Student: The target is a LysR family transcriptional regulator from Streptomyces: MDLELRHLRILPAIAEAGSLTRAAAALMLSQPAMTTQLRRIEASFGQPLFERSARGLVPTRAGERVISHTRSAVTSPTGSAATASGRPTVRSP

The starting minibinder is: SSSSREIDKMIINAIAILVQMVDRGASKKEVEKIIERLDRELRRVATPDNEDKLRVFENFGRDKLKSLE

Co-folded model of the target and the binder:
């Protein structure tokens, strides 16, 4: 199955669910289809985007970058005028 | 099946290139150059039916550049 942009949405679903089985259920995809899509995405990136941990499946550093910026890239660009970033994040106690 | 899937594949590959470059410590200038080249390549194959998909890459590239500042 060819990879499409909509398939990138499996990445945040996997990160939130911590499990391919639960993520597949949440997106109403078969587990084999989700596994195949994840492998194709990881092949396109040349590295794993998820790894196993004691808490289940978690994003790698590369996975976090893709999830974070893919969400920003596909969400509505609601950056109205008030988004002018004038907020210095200074706060060291 | 259609040119729609071809553009999707190209956009995903472009995002992958950017992620790999940032992970390897590419400079902001290097990332800017690659974004410009990849955007140009995508626009060569874009059609009115799939041109809106280029925003996925353009937004991604803009966010990456801001994260490097």
């Amino acid at each position: 199955m060819d990879l499409e942009l909509r398939h990138l949405r499996i990445l945040p679903a996997i990160a939130e669910a911590g499990s391919l089985t639960r993520a597949a259920a949440a997106l109403m995809l078969s587990q084999p289809a989700m596994t195949t899509q994840l492998r194709r995405i990881e092949a396109s990136f040349g590295q794993p985007l998820f790894e196993r941990s004691a808490r289940g499946l978690v994003p790698t550093r590369a996975g976090e970058r893709v999830i974070s910026h893919t969400r920003s890239a596909v969400t509505s660009p609601t950056g109205s005028a008030a988004t002018a970033s004038g907020r210095p994040t200074v706060r060291s106690p | 099946s259609s040119s729609s899937r071809e553009i999707d594949k190209m956009i995903i590959n472009a995002i992958a290139i950017l992620v790999q470059m940032v992970d390897r410590g590419a400079s902001k200038k290097e990332v800017e150059k690659i974004i410009e080249r990849l955007d140009r390549e995508l626009r060569r194959v874009a059609t009115p039916d799939n041109e809106d998909k280029l925003r996925v890459f353009e937004n991604f590239g803009r966010d990456k550049l801001k994260s490097l500042e």

Every structure and binding effect discussed here is computed rather than observed.

The first mutant has valine in place of the binder's Ile12, leucine in place of Ile15 and arginine in place of Gln20. What happens?

Tutor: On the target, Ile12 touches Leu3, Glu4 and Leu5, Ile15 meets Phe45, and Gln20 hydrogen-bonds to Phe45's backbone. The modelled interface improves greatly, making this the parent sequence. The binder shifts: Val12 also reaches target Leu8, Leu15 stays on Phe45, and Arg20 bonds to Ser44's backbone while lying against Phe45 and Gly46. Helix 1 may fit better, though no substitution can be credited alone.

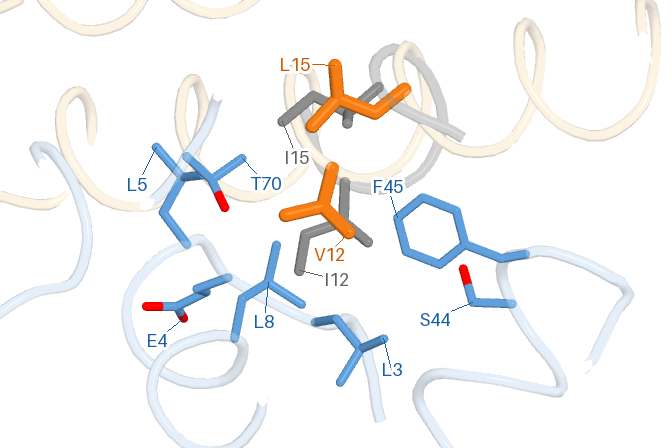
Valine at 12 and leucine at 15 near target Leu5, Leu8 and Phe45, with old side chains gray, new ones orange and target residues blue. Each close-up shows one of several predicted models, with close polar atoms joined by dashes; some don't hold up in repeat predictions, and the text doesn't count them.

Student: What about serine in place of Asp8 and leucine in place of Phe60?

Tutor: Asp8 sits against target Glu4 and Leu5, and Phe60 against Arg65, Val66 and His69. This mutant underperforms badly in silico, with no reliable pose. Leucine may cover that patch less well than a broad ring.

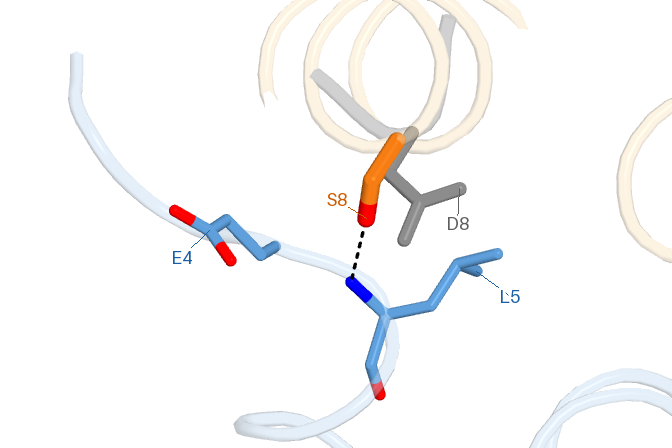
Serine at 8 beside target Glu4 and Leu5.

Student: Threonine in place of Val19, with aspartate in place of Ser67?

Tutor: Val19 contacts target Phe45 and Gln47, while Ser67 grazes Arg65. The predicted effect is positive, and both enter the parent sequence. Thr19 keeps valine's partners, and Asp67 forms salt bridges with target Arg61 and Arg65. Charge pairing is a plausible reason, although threonine may contribute.

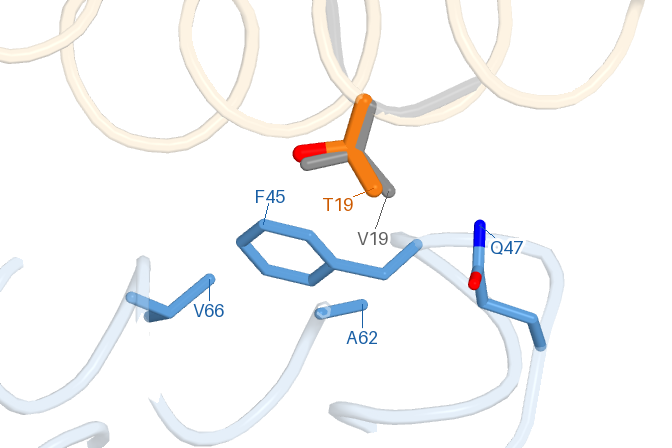
Threonine at 19 near target Phe45 and Gln47.

Student: Suppose we put arginine in place of both Lys9 and Ile11, isoleucine in place of Leu15 and lysine in place of Asp67?

Tutor: Lys9 touches target Asp2 and Glu4, Ile11 meets Leu5, Leu15 meets Phe45, and Asp67 pairs with the arginines. The modelled interface deteriorates sharply, leaving the binding mode uncertain. Lys67 would face like charges, and Arg11 would put a charge against a hydrophobic leucine.

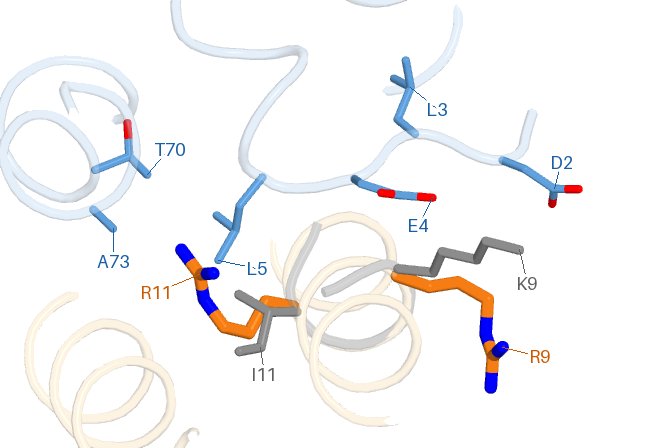
Arginines at 9 and 11, overlaid on the parent's pose near target Asp2, Glu4 and Leu5.

Student: And serine in place of Asp8 alone?

Tutor: Asp8 lies on target Leu5, close to the similarly charged Glu4. The mutant outperforms in silico and becomes the parent sequence. Ser8 hydrogen-bonds to Leu5's backbone and presumably relieves the repulsion. That casts suspicion on Leu60 in the earlier pairing, although the parent has since changed.

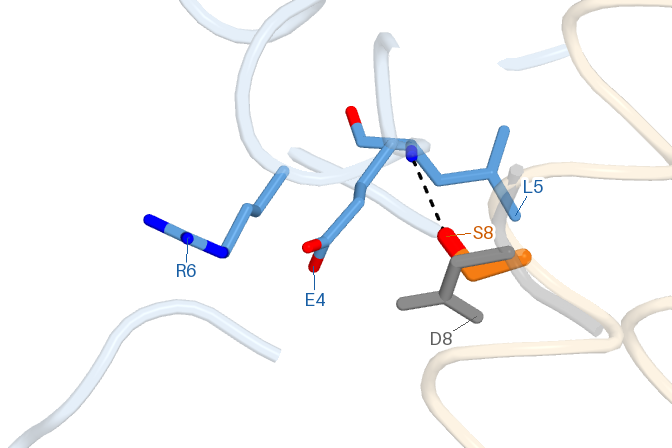
Serine at 8 near target Glu4, Leu5 and Arg6.

Student: How about alanine in place of Lys9, valine in place of Leu15 and glutamate in place of Asp23?

Tutor: Lys9 makes a salt bridge with target Asp2, Leu15 rests on Phe45, and Asp23 on Gln47. The predicted effect is strongly negative, with no dependable placement. Alanine gives up the charge pair, and valine may fall short of the ring.

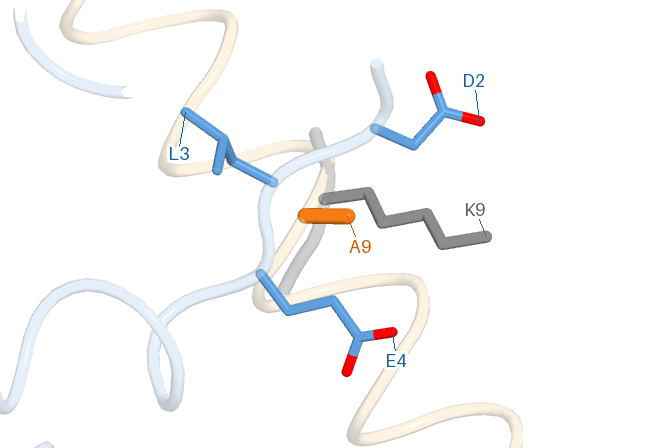
Alanine at 9, overlaid on the parent's pose near target Asp2 and Glu4.

Student: Leucine in place of Lys9, glutamate in place of Leu15, tyrosine in place of Ala16 and asparagine in place of Asp23?

Tutor: Lys9 faces the target's acidic Asp2 and Glu4, Leu15 and Ala16 share Phe45, and Asp23 meets Gln47. In silico, this underperforms by a wide margin and finds no convincing pose. Burying glutamate against phenylalanine would be costly, among other possible causes.

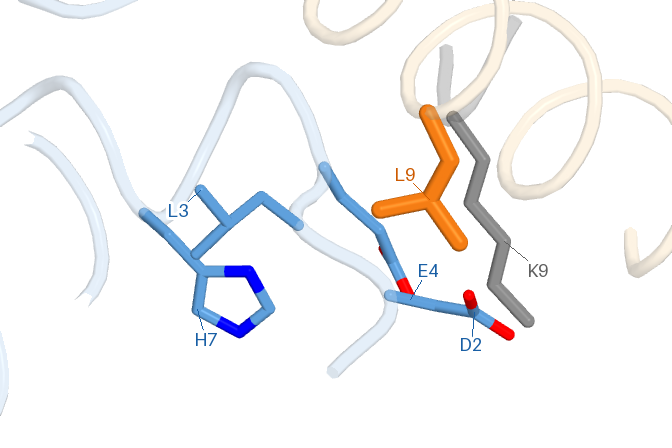
Leucine at 9, overlaid on the parent's pose near target Asp2 and Glu4.

Student: What follows from serine in place of Val12 and phenylalanine in place of Leu15?

Tutor: Val12 nestles among target Leu3, Glu4, Leu5 and Leu8, and Leu15 adjoins Phe45. The modelled interface deteriorates severely, and no clear arrangement emerges. Serine probably suits the leucine cluster poorly, while phenylalanine could crowd Phe45.

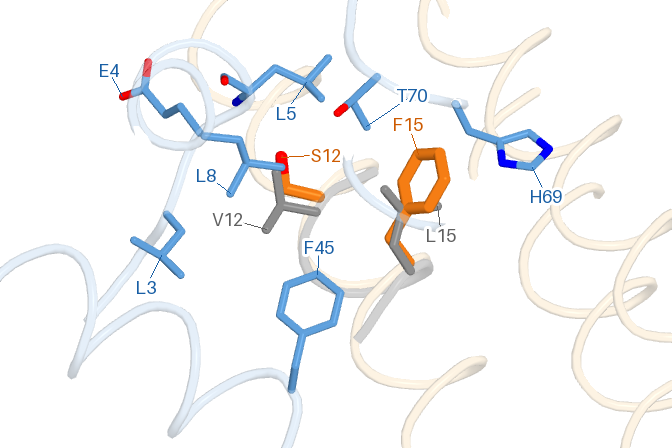
Serine at 12 and phenylalanine at 15, overlaid on the parent's pose near target Leu5, Leu8 and Phe45.

Student: Just arginine in place of Lys9?

Tutor: Lys9 touches target Asp2 and Glu4, pairing with Asp2. The predicted effect is about neutral, so the parent sequence stays. Arg9 pairs with Glu4 instead, suggesting that either positive side chain serves here.

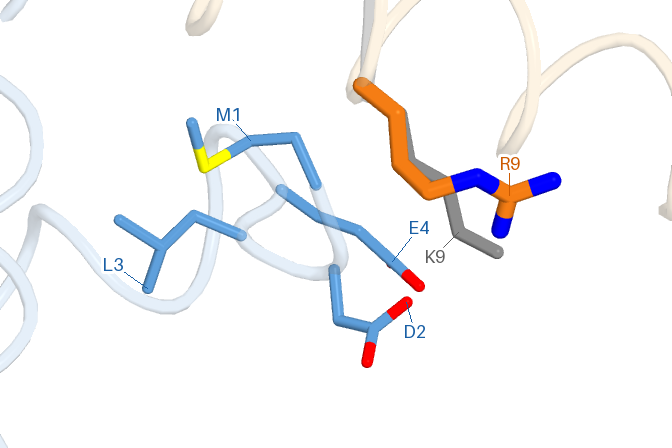
Arginine at 9 beside target Asp2 and Glu4.

Student: Phenylalanine in place of Ala16, and glutamine in place of Asp63?

Tutor: Ala16 touches target Phe45, while Asp63 pairs with Arg65 and contacts His69. The mutant underperforms heavily in silico, its position unresolved. The ring may not fit where alanine does, and glutamine cannot make the salt bridge.

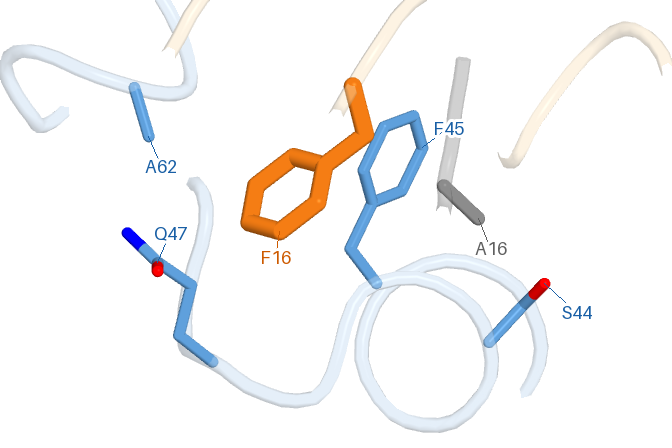
Phenylalanine at 16 near target Ser44, Phe45 and Gln47.

Student: Methionine in place of Arg20, with arginine in place of Asp63?

Tutor: Arg20 bonds to the backbone of target Ser44, and Asp63 pairs with Arg65. The predicted effect is very negative, with no trustworthy complex. Methionine's side chain cannot donate that hydrogen bond, and Arg63 would likely repel Arg65.

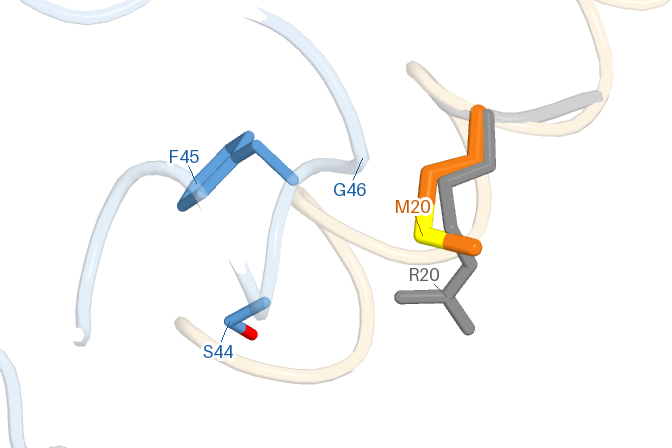
Methionine at 20, overlaid on the parent's pose near target Ser44, Phe45 and Gly46.

Student: Tyrosine in place of Arg20, and serine in place of Asn59?

Tutor: Arg20 runs along target Ser44, Phe45 and Gly46, whereas Asn59 only brushes His69. Here the modelled interface deteriorates drastically and the pose is in doubt. A rigid tyrosine may miss the backbone that flexible arginine reaches.

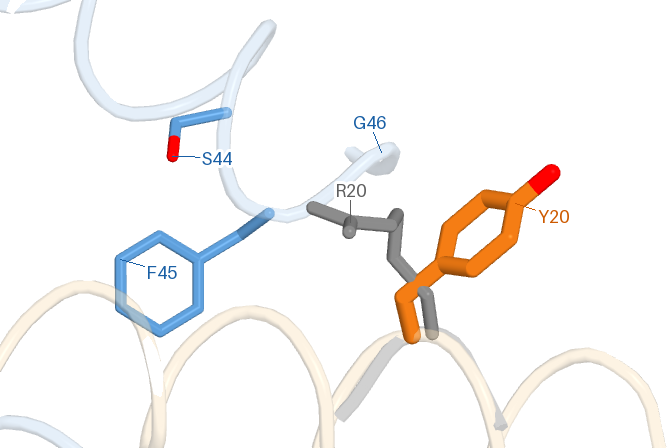
Tyrosine at 20, overlaid on the parent's pose near target Ser44, Phe45 and Gly46.

Student: Consider methionine in place of Lys9, valine in place of Ala16, glycine in place of Lys53 and glutamate in place of Asp67.

Tutor: Lys9 pairs with target Asp2 and Asp67 with Arg65, while Ala16 touches Phe45 and Lys53 touches Leu5. The predicted effect is steeply negative, without a settled pose. Methionine removes a charge, and glycine loses a contact and may loosen helix 3.

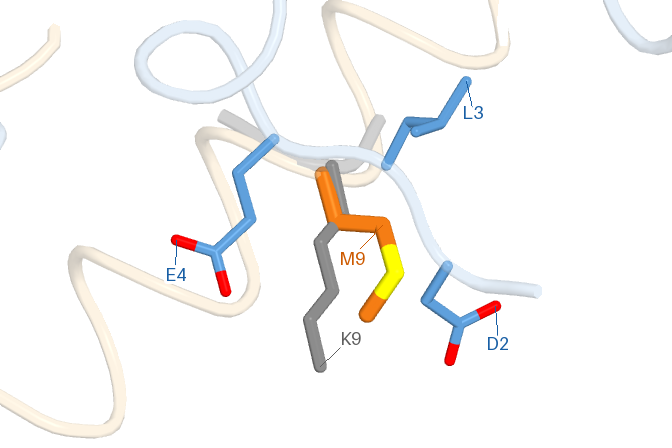
Methionine at 9, overlaid on the parent's pose near target Asp2 and Glu4.

Student: Methionine in place of Ser8, plus glutamate in place of Asp23?

Tutor: Ser8 bonds to the backbone of target Leu5, and Asp23 meets Gln47. The mutant greatly underperforms in silico and cannot be placed reliably. Methionine lacks serine's hydroxyl, and either longer side chain might crowd the interface.

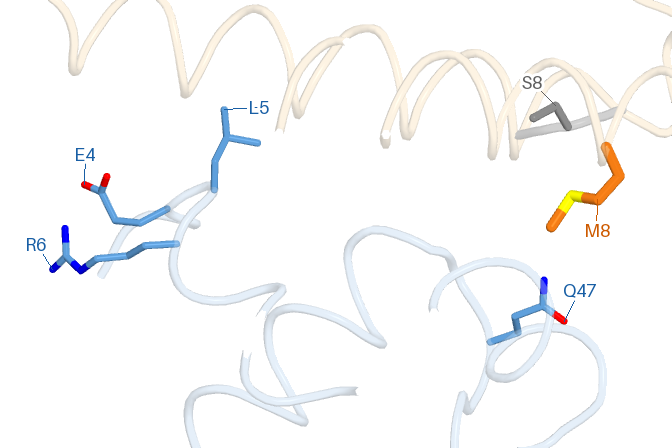
Methionine at 8 near target Glu4, Leu5 and Arg6.

Student: Isoleucine in place of Thr19, leucine in place of Val56 and tyrosine in place of Phe60?

Tutor: Thr19 touches target Phe45, Val56 meets Thr70, and Phe60 covers Arg65, Val66 and His69. The modelled interface deteriorates dramatically, with no credible pose. Each substitution adds bulk, but the contacts don't reveal which matters.

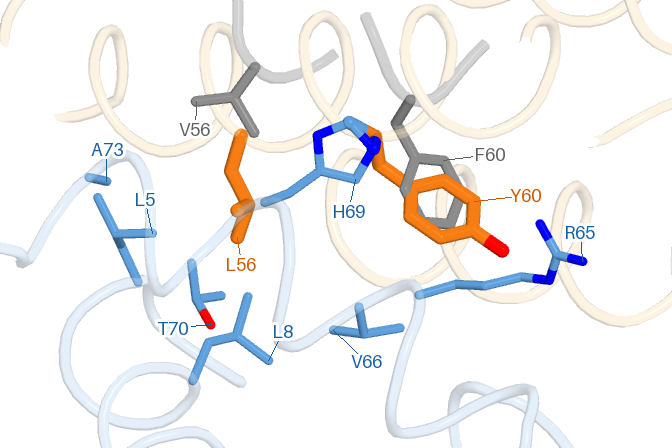
Leucine at 56 and tyrosine at 60 near target Val66, His69 and Thr70.

Student: Proline in place of Ser2, arginine in place of Lys9, glycine in place of Ala14 and isoleucine in place of Val56?

Tutor: Ser2 and Ala14 make no lasting contact, Lys9 pairs with target Asp2, and Val56 meets Thr70. The modelled interface improves, giving a new parent sequence. Pro2 and Gly14 remain out of contact, Arg9 pairs with target Glu4, and Ile56 skims Leu5, His69, Thr70 and Ala73. The binder's Asp67 also regains its bridge to Arg61. Arginine alone was neutral, and these contacts don't clearly explain the gain.

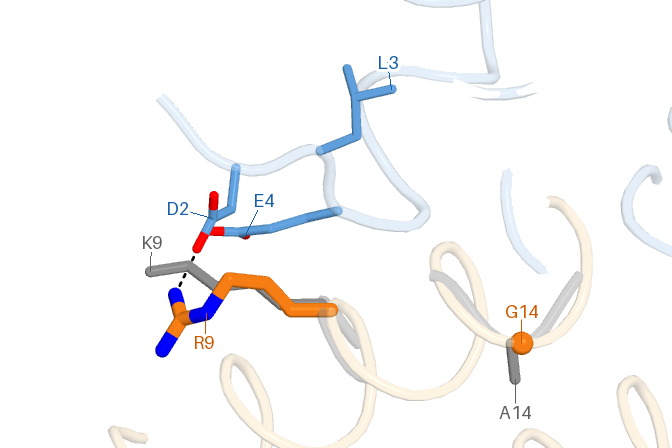
Arginine at 9 and glycine at 14, shown with target Asp2, Leu3 and Glu4.

Student: Methionine in place of Ser8, serine in place of Arg9 and glycine in place of Asn59?

Tutor: Ser8 bonds to target Leu5, Arg9 pairs with Glu4, and Asn59 grazes His69. A large negative effect is predicted, with the pose undetermined. Losing the hydrogen bond and salt bridge together may release this end of helix 1.

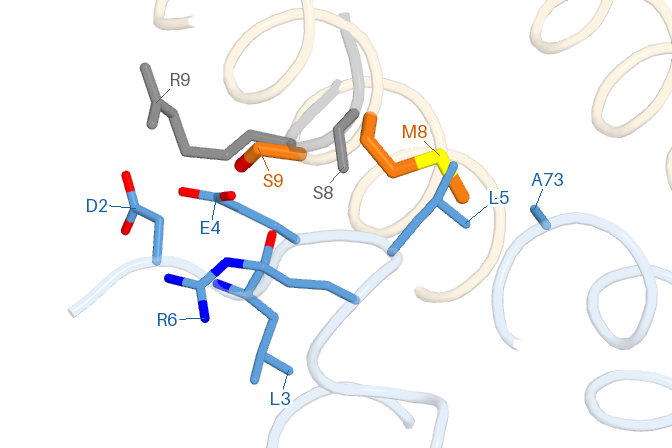
Methionine at 8 and serine at 9, overlaid on the parent's pose near target Glu4 and Leu5.

Student: Tyrosine in place of Ser8, phenylalanine in place of Lys53 and arginine in place of Asp67?

Tutor: Ser8 and Lys53 both contact target Leu5, and Asp67 pairs with Arg61 and Arg65. This underperforms markedly in silico, yielding no firm pose. The rings may crowd Leu5, and Arg67 would turn attraction into repulsion.

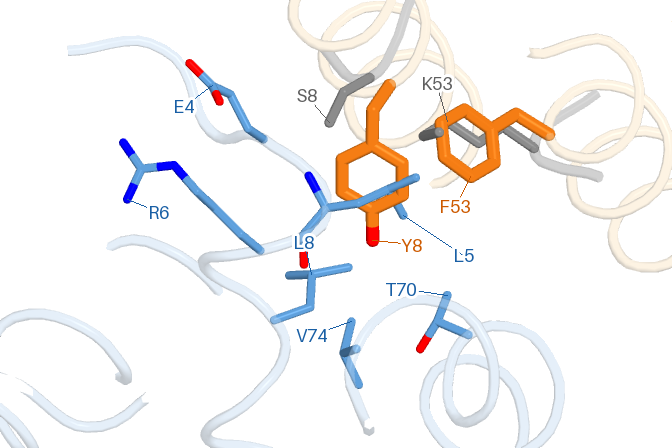
Tyrosine at 8 and phenylalanine at 53, overlaid on the parent's pose near target Leu5, Leu8 and Thr70.

Student: Which design comes out best?

Tutor: The mutant that introduces Pro2, Arg9, Gly14 and Ile56, retaining Ser8, Val12, Leu15, Thr19, Arg20 and Asp67. It far outperforms the starting design in silico, with a confidently predicted interface.

Its sequence is: SPSSREISRMIVNGLAILTRMVDRGASKKEVEKIIERLDRELRRVATPDNEDKLRIFENFGRDKLKDLE

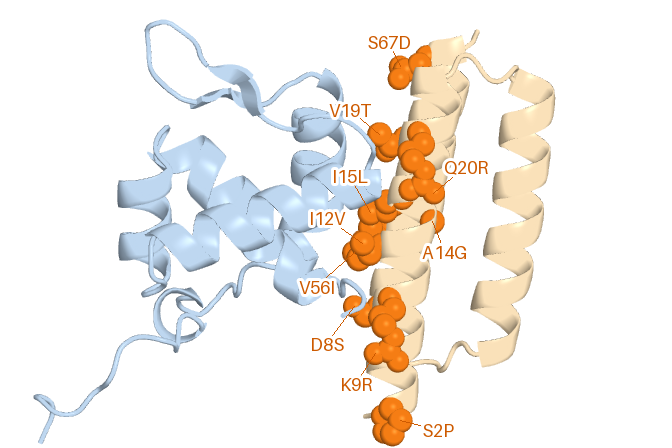
The final complex, with the target pale blue, the binder pale orange and side chains that differ from the start as orange spheres.

Student: So what does this target want from a binder?

Tutor: The predictions favor a hydrophobic center with polar partners at its edges. On helix 1, Ile11 and Val12 cover the target's leucines, and Leu15, a small Ala16 and Thr19 surround Phe45. Ser8 and Arg20 bond to target backbone, while lysine or arginine at 9 meets the acidic Asp2 and Glu4. On helix 3, Phe60 covers target Val66 and His69, Asp63 bonds to His69, and Asp67 pairs with Arg61 and Arg65.

They disfavor aspartate at 8, extra bulk at 8 or 16, polar residues at 11, 12 or 15, an uncharged residue at 9, replacement of Phe60, and positive charge at 63 or 67. Only the warning about aspartate at 8 rests on an isolated substitution; the others are inferred from combinations.